# Fitting a nanobody to a HicB antitoxin

An arginine on a helix of the target gave this site its character, offering a charged, hydrogen-bonding tip on a long, partly nonpolar stem. The target was a HicB family antitoxin from a type II toxin-antitoxin system of Pseudomonadota, and the binder was a 126-residue nanobody.

Target sequence: MNVMTVDDYHATIEFDPDLDMFRGEILGLNGGADFYGKNPEELRAEFKRSLQVFLEVCAEKKSKGAGSN

Starting nanobody: QVQLQESGGGLVQAGGSLRLSCAASGNTDSIRTMGWYRQAPGKERELVASILIIGATGYADSVKGRFTISRDNAKNTVYLQMNSLKPEDTAVYYCAATLNYGAIQYGGYAEFVSYWGQGTQVTVSS

This is the structural model for those sequences.
């Protein structure tokens, strides 16, 4: 199992032969911040970016929808 | 900030075809997926087709084999080729853009769409 770690988050990395790319799935986020890259450098950059976007969306919903979920 | 502009809607006979276009402008490097949603009167907005900037596509079961989504990476433009149109395809079609790949996965969670177009009407007469 290939695991990449950024900021205490872990993603499984799996090659997608149809896209000829690697797909990252951040554990615990139910697919909300998946990412793709052709090499480790791209994967790490996309991991950081996708995580930041996901957390910003979550923070926005929390501030606007107090008491939701 | 991203702006989405749809075009190509109109009135068409059942069995006919239309091609919708959606041009993205602004901070387009932030986009990871684009897609089309539609909303018929009295119904909720539903995902029709999606495309990841890396090329993978997805379709609602009701349009598979009839609709094709494509993307021109150089122009940040997405197209929806709609063939074999039926009266039940009548709706306002909205272009959508997301900042993460999984945002429209599995049922097209509209709440995760970051940017919407203004919509274009498609009317299919019998």
């Amino acid at each position: 199992m290939n695991v990449m770690t950024v900021d205490d988050y872990h993603a499984t990395i799996e090659f997608d032969p149809d896209l000829d790319m690697f797909r990252g799935e951040i554990l615990g986020l139910n697919g909300g911040a998946d990412f793709y890259g052709k090499n480790p450098e791209e994967l790490r950059a996309e991991f950081k970016r996708s995580l930041q976007v996901f957390l910003e969306v979550c923070a926005e919903k929390k501030s606007k929808g107090a008491g939701s979920n | 900030q991203v702006q989405l502009q749809e075009s190509g809607g109109g009135l068409v006979q059942a069995g006919g075809s239309l091609r919708l276009s959606c041009a993205a402008s602004g901070n387009t490097d932030s986009i990871r997926t684009m897609g089309w949603y539609r909303q018929a009167p009295g119904k909720e907005r539903e995902l029709v087709a999606s495309i990841l900037i890396i090329g993978a596509t997805g379709y609602a079961d009701s349009v598979k084999g009839r609709f094709t989504i494509s993307r021109d990476n150089a122009k940040n433009t997405v197209y929806l080729q709609m063939n074999s149109l039926k009266p039940e395809d009548t709706a306002v079609y909205y272009c959508a853009a997301t900042l993460n790949y999984g945002a429209i996965q599995y049922g097209g969670y509209a709440e995760f769409v970051s940017y919407w177009g203004q919509g274009t009407q498609v009317t299919v007469s019998s």

Residues are numbered sequentially along each chain, without antibody conventions. All structures and outcomes here were computed, and none was tested in the laboratory.

That arginine, the target's Arg49, shared its helix with Glu46, Ser50, Val53, Phe54, Val57 and Lys61. Beside the helix lay a loop containing Asn30, Gly31 and Gly32, and a strand bearing Phe35 and Tyr36. The nanobody's CDR1 loop met the helix, CDR2 lay near the target's Leu19, Met21 and Tyr36, and CDR3 spanned helix and strand. Each mutant was made from the incumbent, the best design so far, and compared with it.

## 1. Neighbours in CDR3

With Tyr101Phe and Gly102Tyr, the mutant was expected to bind about as well as the starting design, which remained the incumbent. Tyr102 reached the target's Gly32, and the binder's Ser30 and Tyr106 gained contacts. Phe101 kept the target's Asp34 and Tyr36 but lost Phe35, so gains and losses may have cancelled.

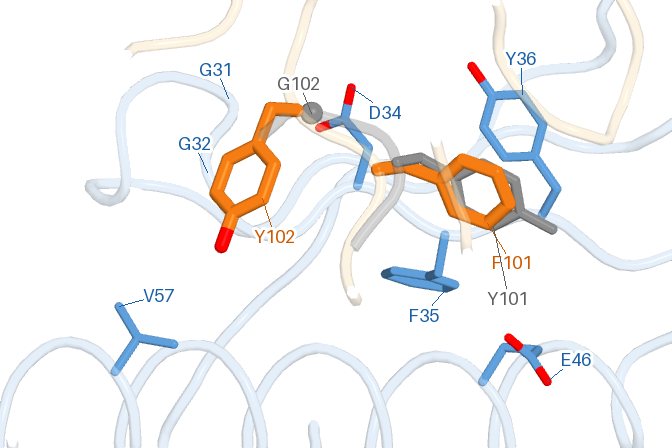
Tyr101Phe and Gly102Tyr near the target's Gly32, Phe35 and Tyr36, with old side chains gray, new ones orange and target residues blue. Dashes in these pictures mark polar contacts in a single prediction; the text follows the consensus of the predictions, so the two can differ.

## 2. Positions 102 and 106

Gly102Leu with Tyr106Phe was expected to be a stronger binder and became the incumbent. Leu102 rested on the target's Gly32, and the binder's Ser30 gained a backbone hydrogen bond to Arg49. Whereas Tyr106 had made no lasting contact, Phe106 covered the target's Gly31, Gly32 and Phe54. Glycines leave flat backbone exposed, which may have suited these nonpolar groups, though neither mutation was tested alone.

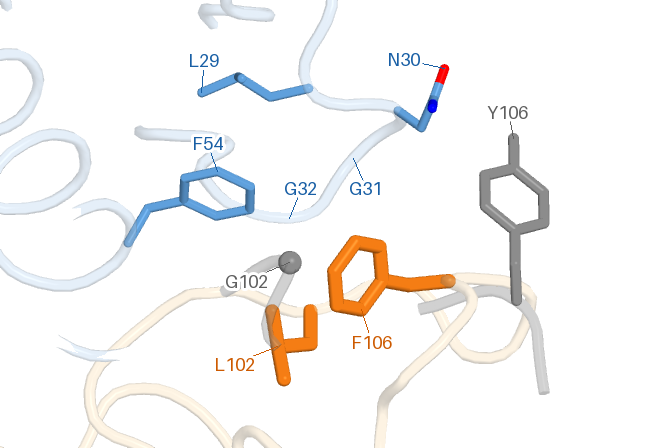
Gly102Leu and Tyr106Phe by the target's Gly31, Gly32 and Phe54, with the old binder laid onto the new pose.

## 3. Across CDR2 and CDR3

Ala56Ile, Asn100Leu and Glu111Gly left the expected binding essentially unchanged and were not retained. Ile56 reached the target's Leu19 and Tyr36, and Leu100 added Phe54. However, Asn100's hydrogen bonds to the backbone of the target's Gly32 and Ser50 disappeared, as did Glu111's salt bridge to Lys61 and a few contacts elsewhere. New packing perhaps offset these losses.

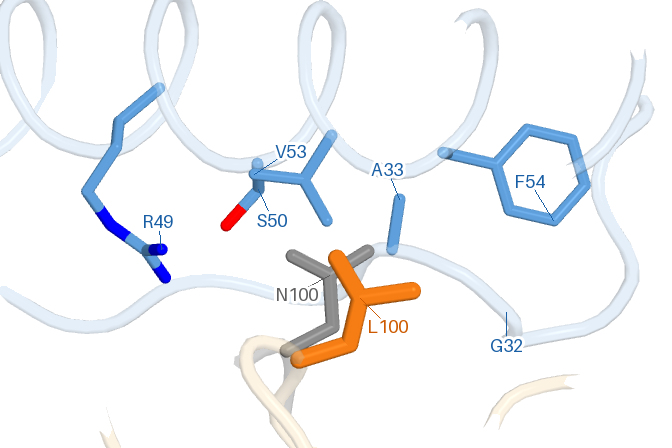
Asn100Leu among the target's Gly32, Ser50, Val53 and Phe54.

## 4. Positions 32, 111 and 112

The mutant carrying Arg32Gln, Glu111Ser and Phe112Met was expected to be a much weaker binder. It could not be placed reliably on the target. In the incumbent, Arg32 paired with the target's Glu46 and lay against Arg49 despite their like charges, Glu111 paired with Lys61, and Phe112 covered Phe54 and Val57. Removing two salt bridges and an aromatic ring plausibly loosened both ends of the helix contact.

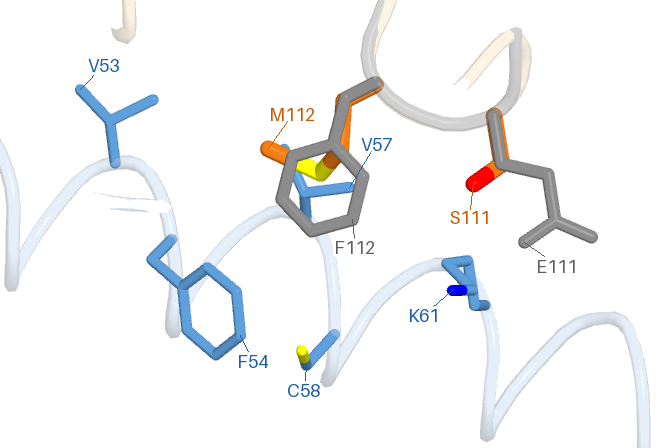
Phe112Met and Glu111Ser near the target's Phe54, Val57 and Lys61, laid onto the earlier pose.

## 5. Positions 56, 103 and 114

A stronger binder was expected from Ala56Ile, Ala103Ser and Ser114Ala, and all three were carried forward. Ile56, in CDR2, met the target's Leu19 and Tyr36, where alanine had made no steady contact. Neither CDR3 replacement held on to the target, and a few contacts elsewhere lapsed. The added hydrophobic contact was a plausible cause, but it was not isolated.

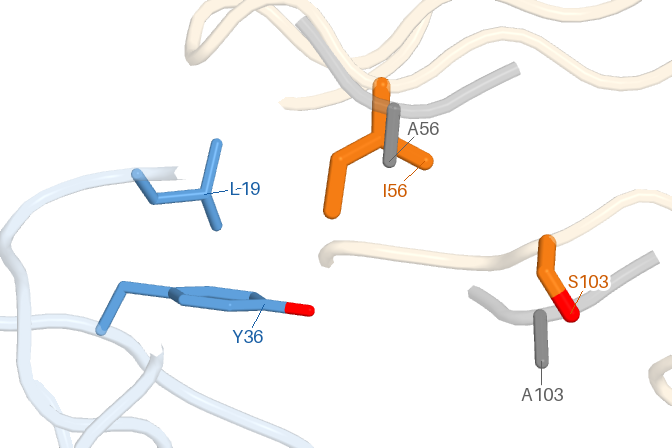
Ala56Ile and Ala103Ser, shown with the target's Leu19 and Tyr36.

## 6. Positions 99 and 100

Leu99Pro with Asn100Leu was expected to be a weaker binder and was dropped. Pro99 preserved the backbone hydrogen bond to the target's Arg49 and the contact with Val53. Leu100 again exchanged hydrogen bonds for contact with the target's Phe54. That exchange may have been costly without Mutant 3's other changes, or proline may have strained CDR3.

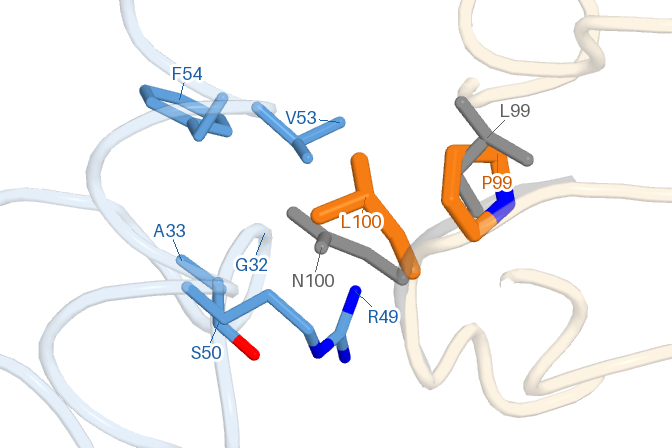
Leu99Pro and Asn100Leu beside the target's Arg49, Ser50 and Val53.

## 7. The CDR3 leucines

Leu99Met and Leu102Met also gave a mutant expected to bind more weakly. Met99 still engaged the target's Arg49 and Val53, and Met102 still met Gly32, so the contacts did not explain the decline. Methionine's greater flexibility may have made it costlier to immobilize.

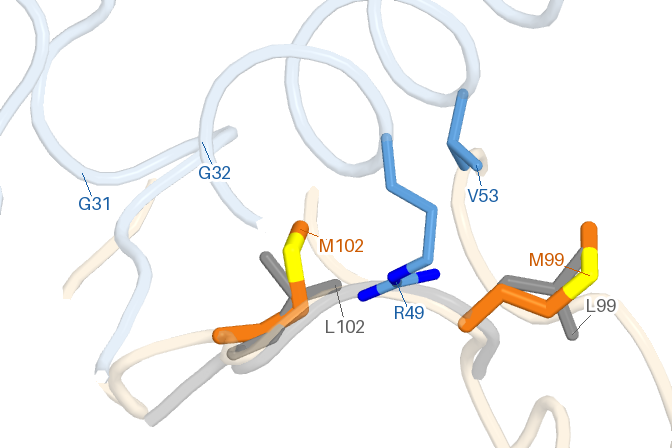
Leu99Met and Leu102Met near the target's Gly32, Arg49 and Val53.

## 8. Positions 56 and 112

Combining Ile56Leu with Phe112Lys produced what was expected to be a far weaker binder. No dependable pose emerged. The CDR2 change preserved hydrophobicity, whereas lysine put a charge where a ring had covered the target's Phe54 and Val57, near the positive Lys61. This made position 112 the likelier cause.

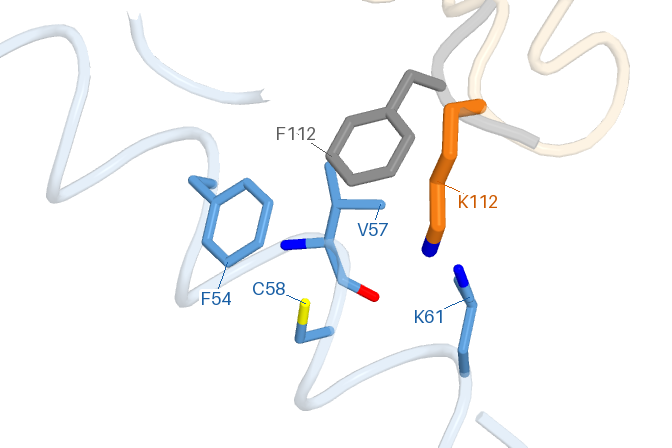
Phe112Lys by the target's Phe54, Val57 and Lys61, laid onto the earlier pose.

## 9. Positions 54 and 106

For Ile54Glu with Phe106Val, expected binding was much weaker. The model found no convincing arrangement. The binder's Ile54, in CDR2, had nestled against the target's Met21 and Tyr36, an unpromising place for a carboxylate. Valine was probably also too short to replace Phe106 across the target's Asn30, Gly31 and Gly32.

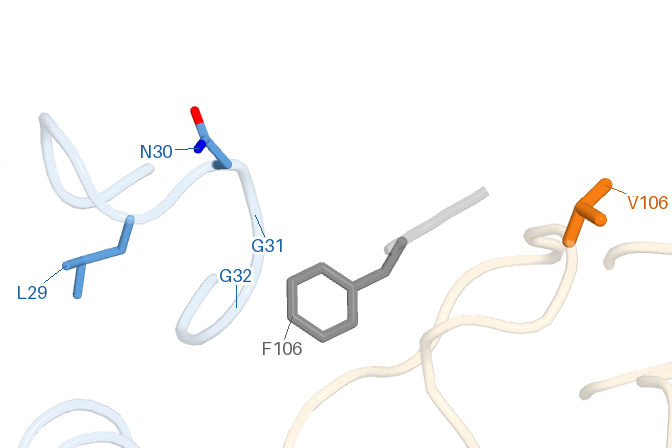
Phe106Val beside the target's Asn30, Gly31 and Gly32, laid onto the earlier pose.

## 10. Two CDR3 aromatics

Tyr101Ser with Phe106Thr was expected to be a much weaker binder. Ser101 kept the target's Tyr36 but lost Phe35, while Thr106 replaced broad coverage of the glycine loop with a hydrogen bond to the backbone of Gly31. Even with further hydrogen bonds elsewhere, small polar groups apparently could not substitute for the two rings.

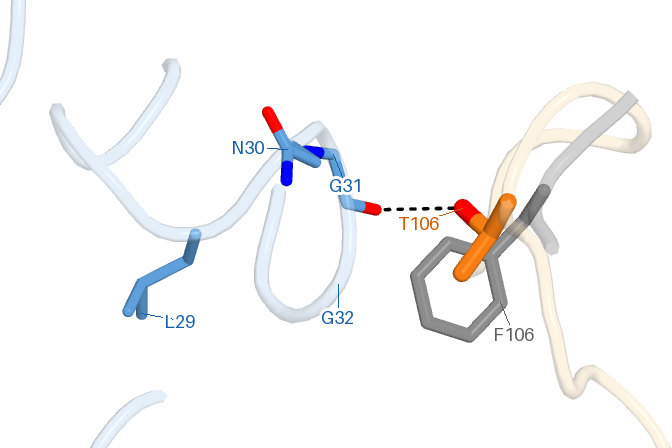
Phe106Thr at the target's Asn30, Gly31 and Gly32.

## 11. Positions 32 and 99

Arg32Asn and Leu99Ile sharply weakened the expected binding. The pose became uncertain. Asparagine, short and neutral, could not reproduce the salt bridge to the target's Glu46. Isoleucine, which branches next to the backbone, may also have disturbed position 99's hydrogen bond to the target's Arg49.

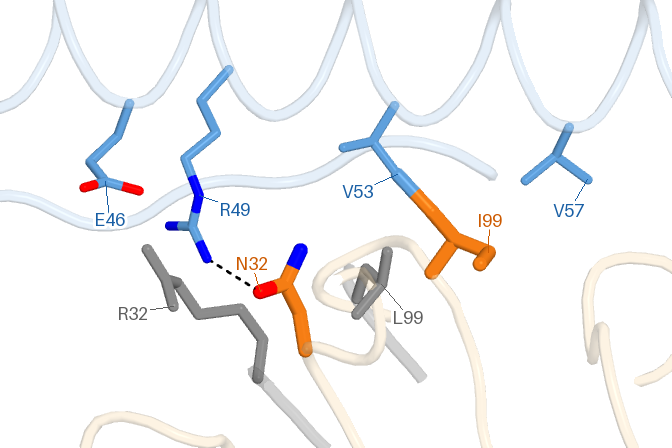
Arg32Asn and Leu99Ile with the target's Glu46, Arg49 and Val53.

## 12. Positions 32, 102 and 112

A far weaker binder was expected from Arg32Leu, Leu102Ile and Phe112Tyr. No trustworthy complex was obtained. Leucine removed the charge facing the target's Glu46, isoleucine altered the shape facing Gly32, and tyrosine brought a hydroxyl toward nonpolar Phe54 and Val57. Any of these could have contributed.

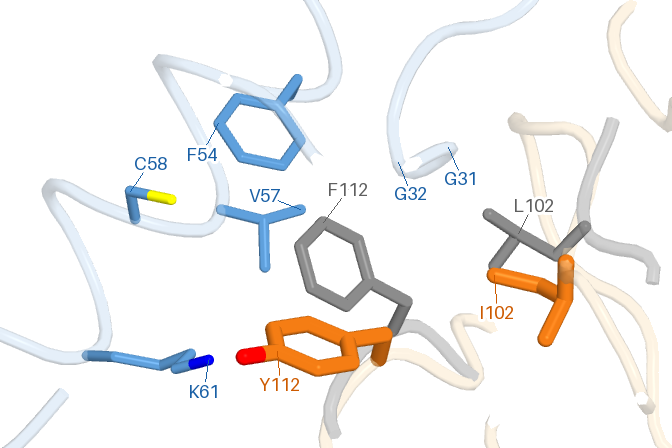
Phe112Tyr and Leu102Ile near the target's Gly32, Phe54 and Val57, laid onto the earlier pose.

## 13. Positions 32, 101 and 112

With Arg32Gln, Tyr101His and Phe112Glu, the mutant was again expected to bind far more weakly. Its placement was unresolved. The mutations removed the partner of the target's Glu46, shrank the ring against Phe35 and Tyr36, and offered a charge to Phe54 and Val57, probably undermining several anchors at once.

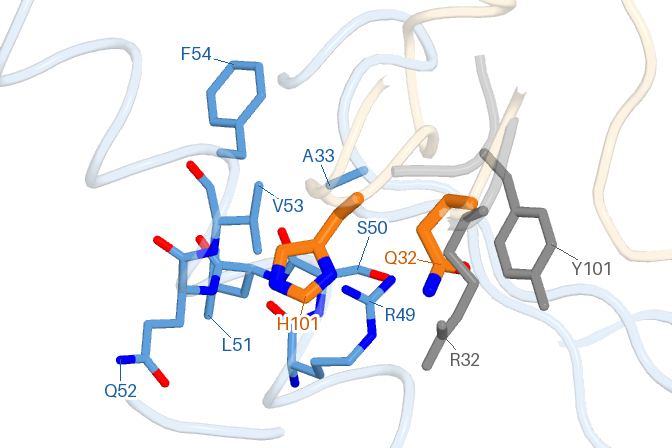
Tyr101His and Arg32Gln with the target's Arg49, Ser50 and Val53, laid onto the earlier pose.

## 14. Across CDR1 and CDR2

Arg32Asn with Leu52Tyr was expected to be a much weaker binder. The nanobody adopted a different pose, with Asn32 hydrogen-bonded to the target's Asp34. Leu52 had only grazed the target's Tyr36, whereas Tyr52 leaned on Arg23 and hydrogen-bonded to it. These contacts seemingly did not compensate for leaving the original arrangement.

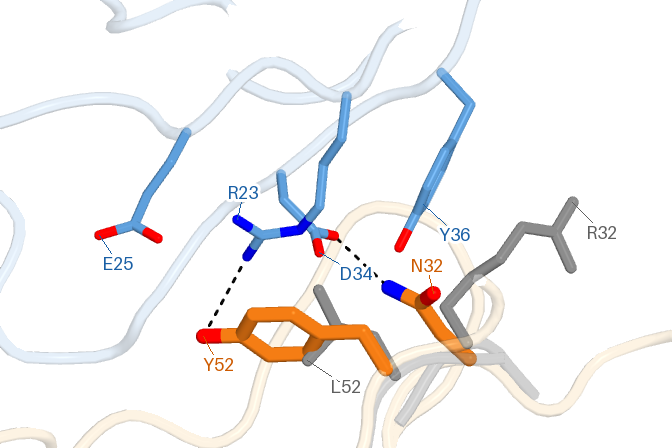
Arg32Asn and Leu52Tyr near the target's Arg23, Asp34 and Tyr36, with the old binder laid onto the new pose.

## 15. Positions 105 and 111

Gln105Glu with Glu111Ser was expected to be a stronger binder and replaced the incumbent. Position 105 made no persistent target contact before or after, and Ser111 still touched the target's Lys61 but lost the salt bridge. The contacts did not explain the gain, though they showed that this bridge was dispensable here. Mutant 4, which shared Glu111Ser, had therefore probably suffered from its other mutations.

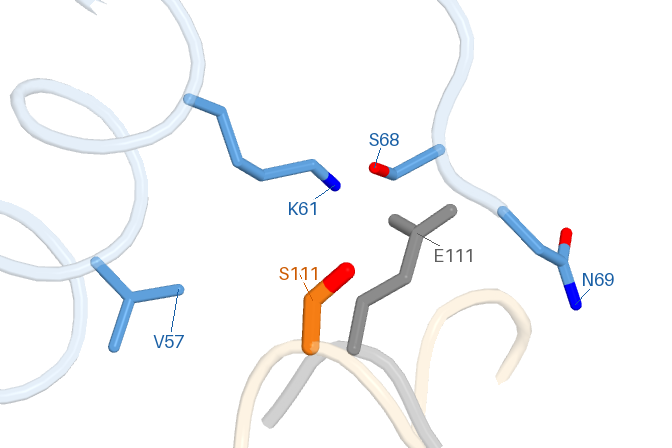
Glu111Ser beside the target's Val57 and Lys61.

## 16. Positions 32 and 108

The Arg32Trp and Gly108Glu mutant was expected to be a far weaker binder. It lacked a credible pose. Tryptophan offered bulk but no charge to the target's Glu46. Gly108 had only brushed the target's terminal Asn69, although replacing it could have restricted the shape of CDR3.

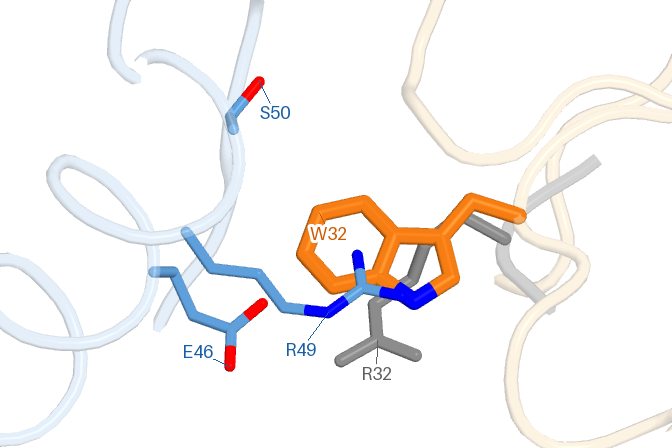
Arg32Trp by the target's Glu46, Arg49 and Ser50.

## 17. Positions 56 and 102

Ile56Trp with Leu102Phe was expected to bind much more weakly. Trp56 kept the target's Leu19 and added Asp16, while Phe102 still met Gly32. The contacts gave no clear reason, but the larger rings may have fitted less snugly.

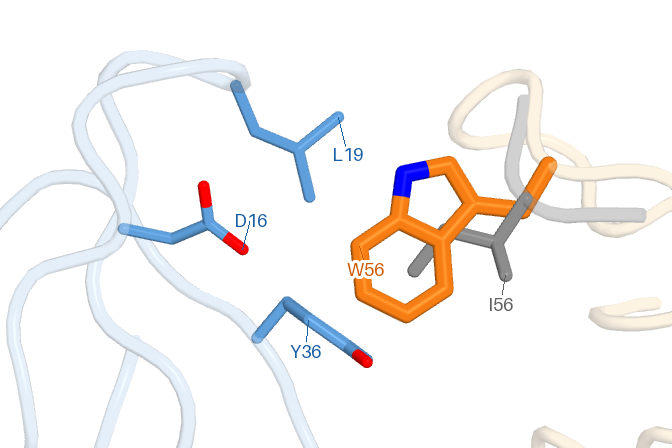
Ile56Trp near the target's Asp16, Leu19 and Tyr36.

## The resulting design

Mutant 15 was the best overall, with a confidently modelled interface, and was expected to be a far stronger binder than the start. It carried Ala56Ile, Gly102Leu, Ala103Ser, Gln105Glu, Tyr106Phe, Glu111Ser and Ser114Ala.

Final nanobody: QVQLQESGGGLVQAGGSLRLSCAASGNTDSIRTMGWYRQAPGKERELVASILIIGITGYADSVKGRFTISRDNAKNTVYLQMNSLKPEDTAVYYCAATLNYLSIEFGGYASFVAYWGQGTQVTVSS

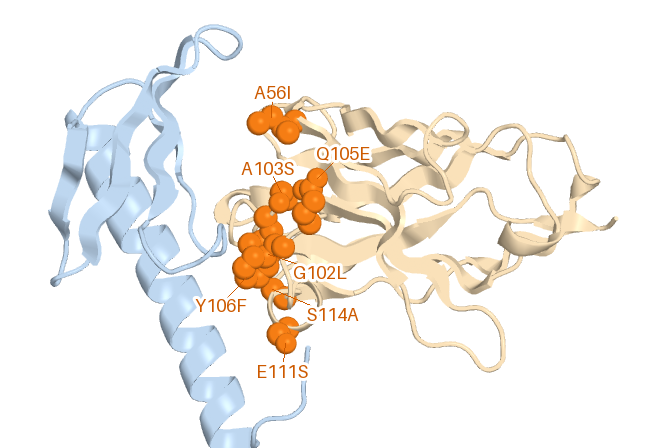
The final complex, with the target pale blue, the binder pale orange and side chains that differ from the start as orange spheres.

## What the target wanted

Along the target's helix, the predictions favored the binder's Arg32 opposite Glu46, Leu99 against Arg49 and Val53, and Phe112 over Phe54 and Val57. Asn100 bridged helix and loop through hydrogen bonds to the target's backbone. Every mutant lacking Arg32 or Phe112 fared far worse, although each carried other mutations too.

Elsewhere, they favored nonpolar surfaces of the right size: Leu102 and Phe106 on the target's glycine loop, Tyr101 on its Phe35 and Tyr36, Ile54 on its Met21 and Tyr36, and Ile56 on its Leu19. Serine sufficed opposite the target's Lys61.

The predictions argued against neutralizing binder position 32, putting charges at 54 or 112, shrinking the rings at 101 and 106 together, or enlarging 56 and 102 together. Since mutations always came in groups, these preferences remained inferences.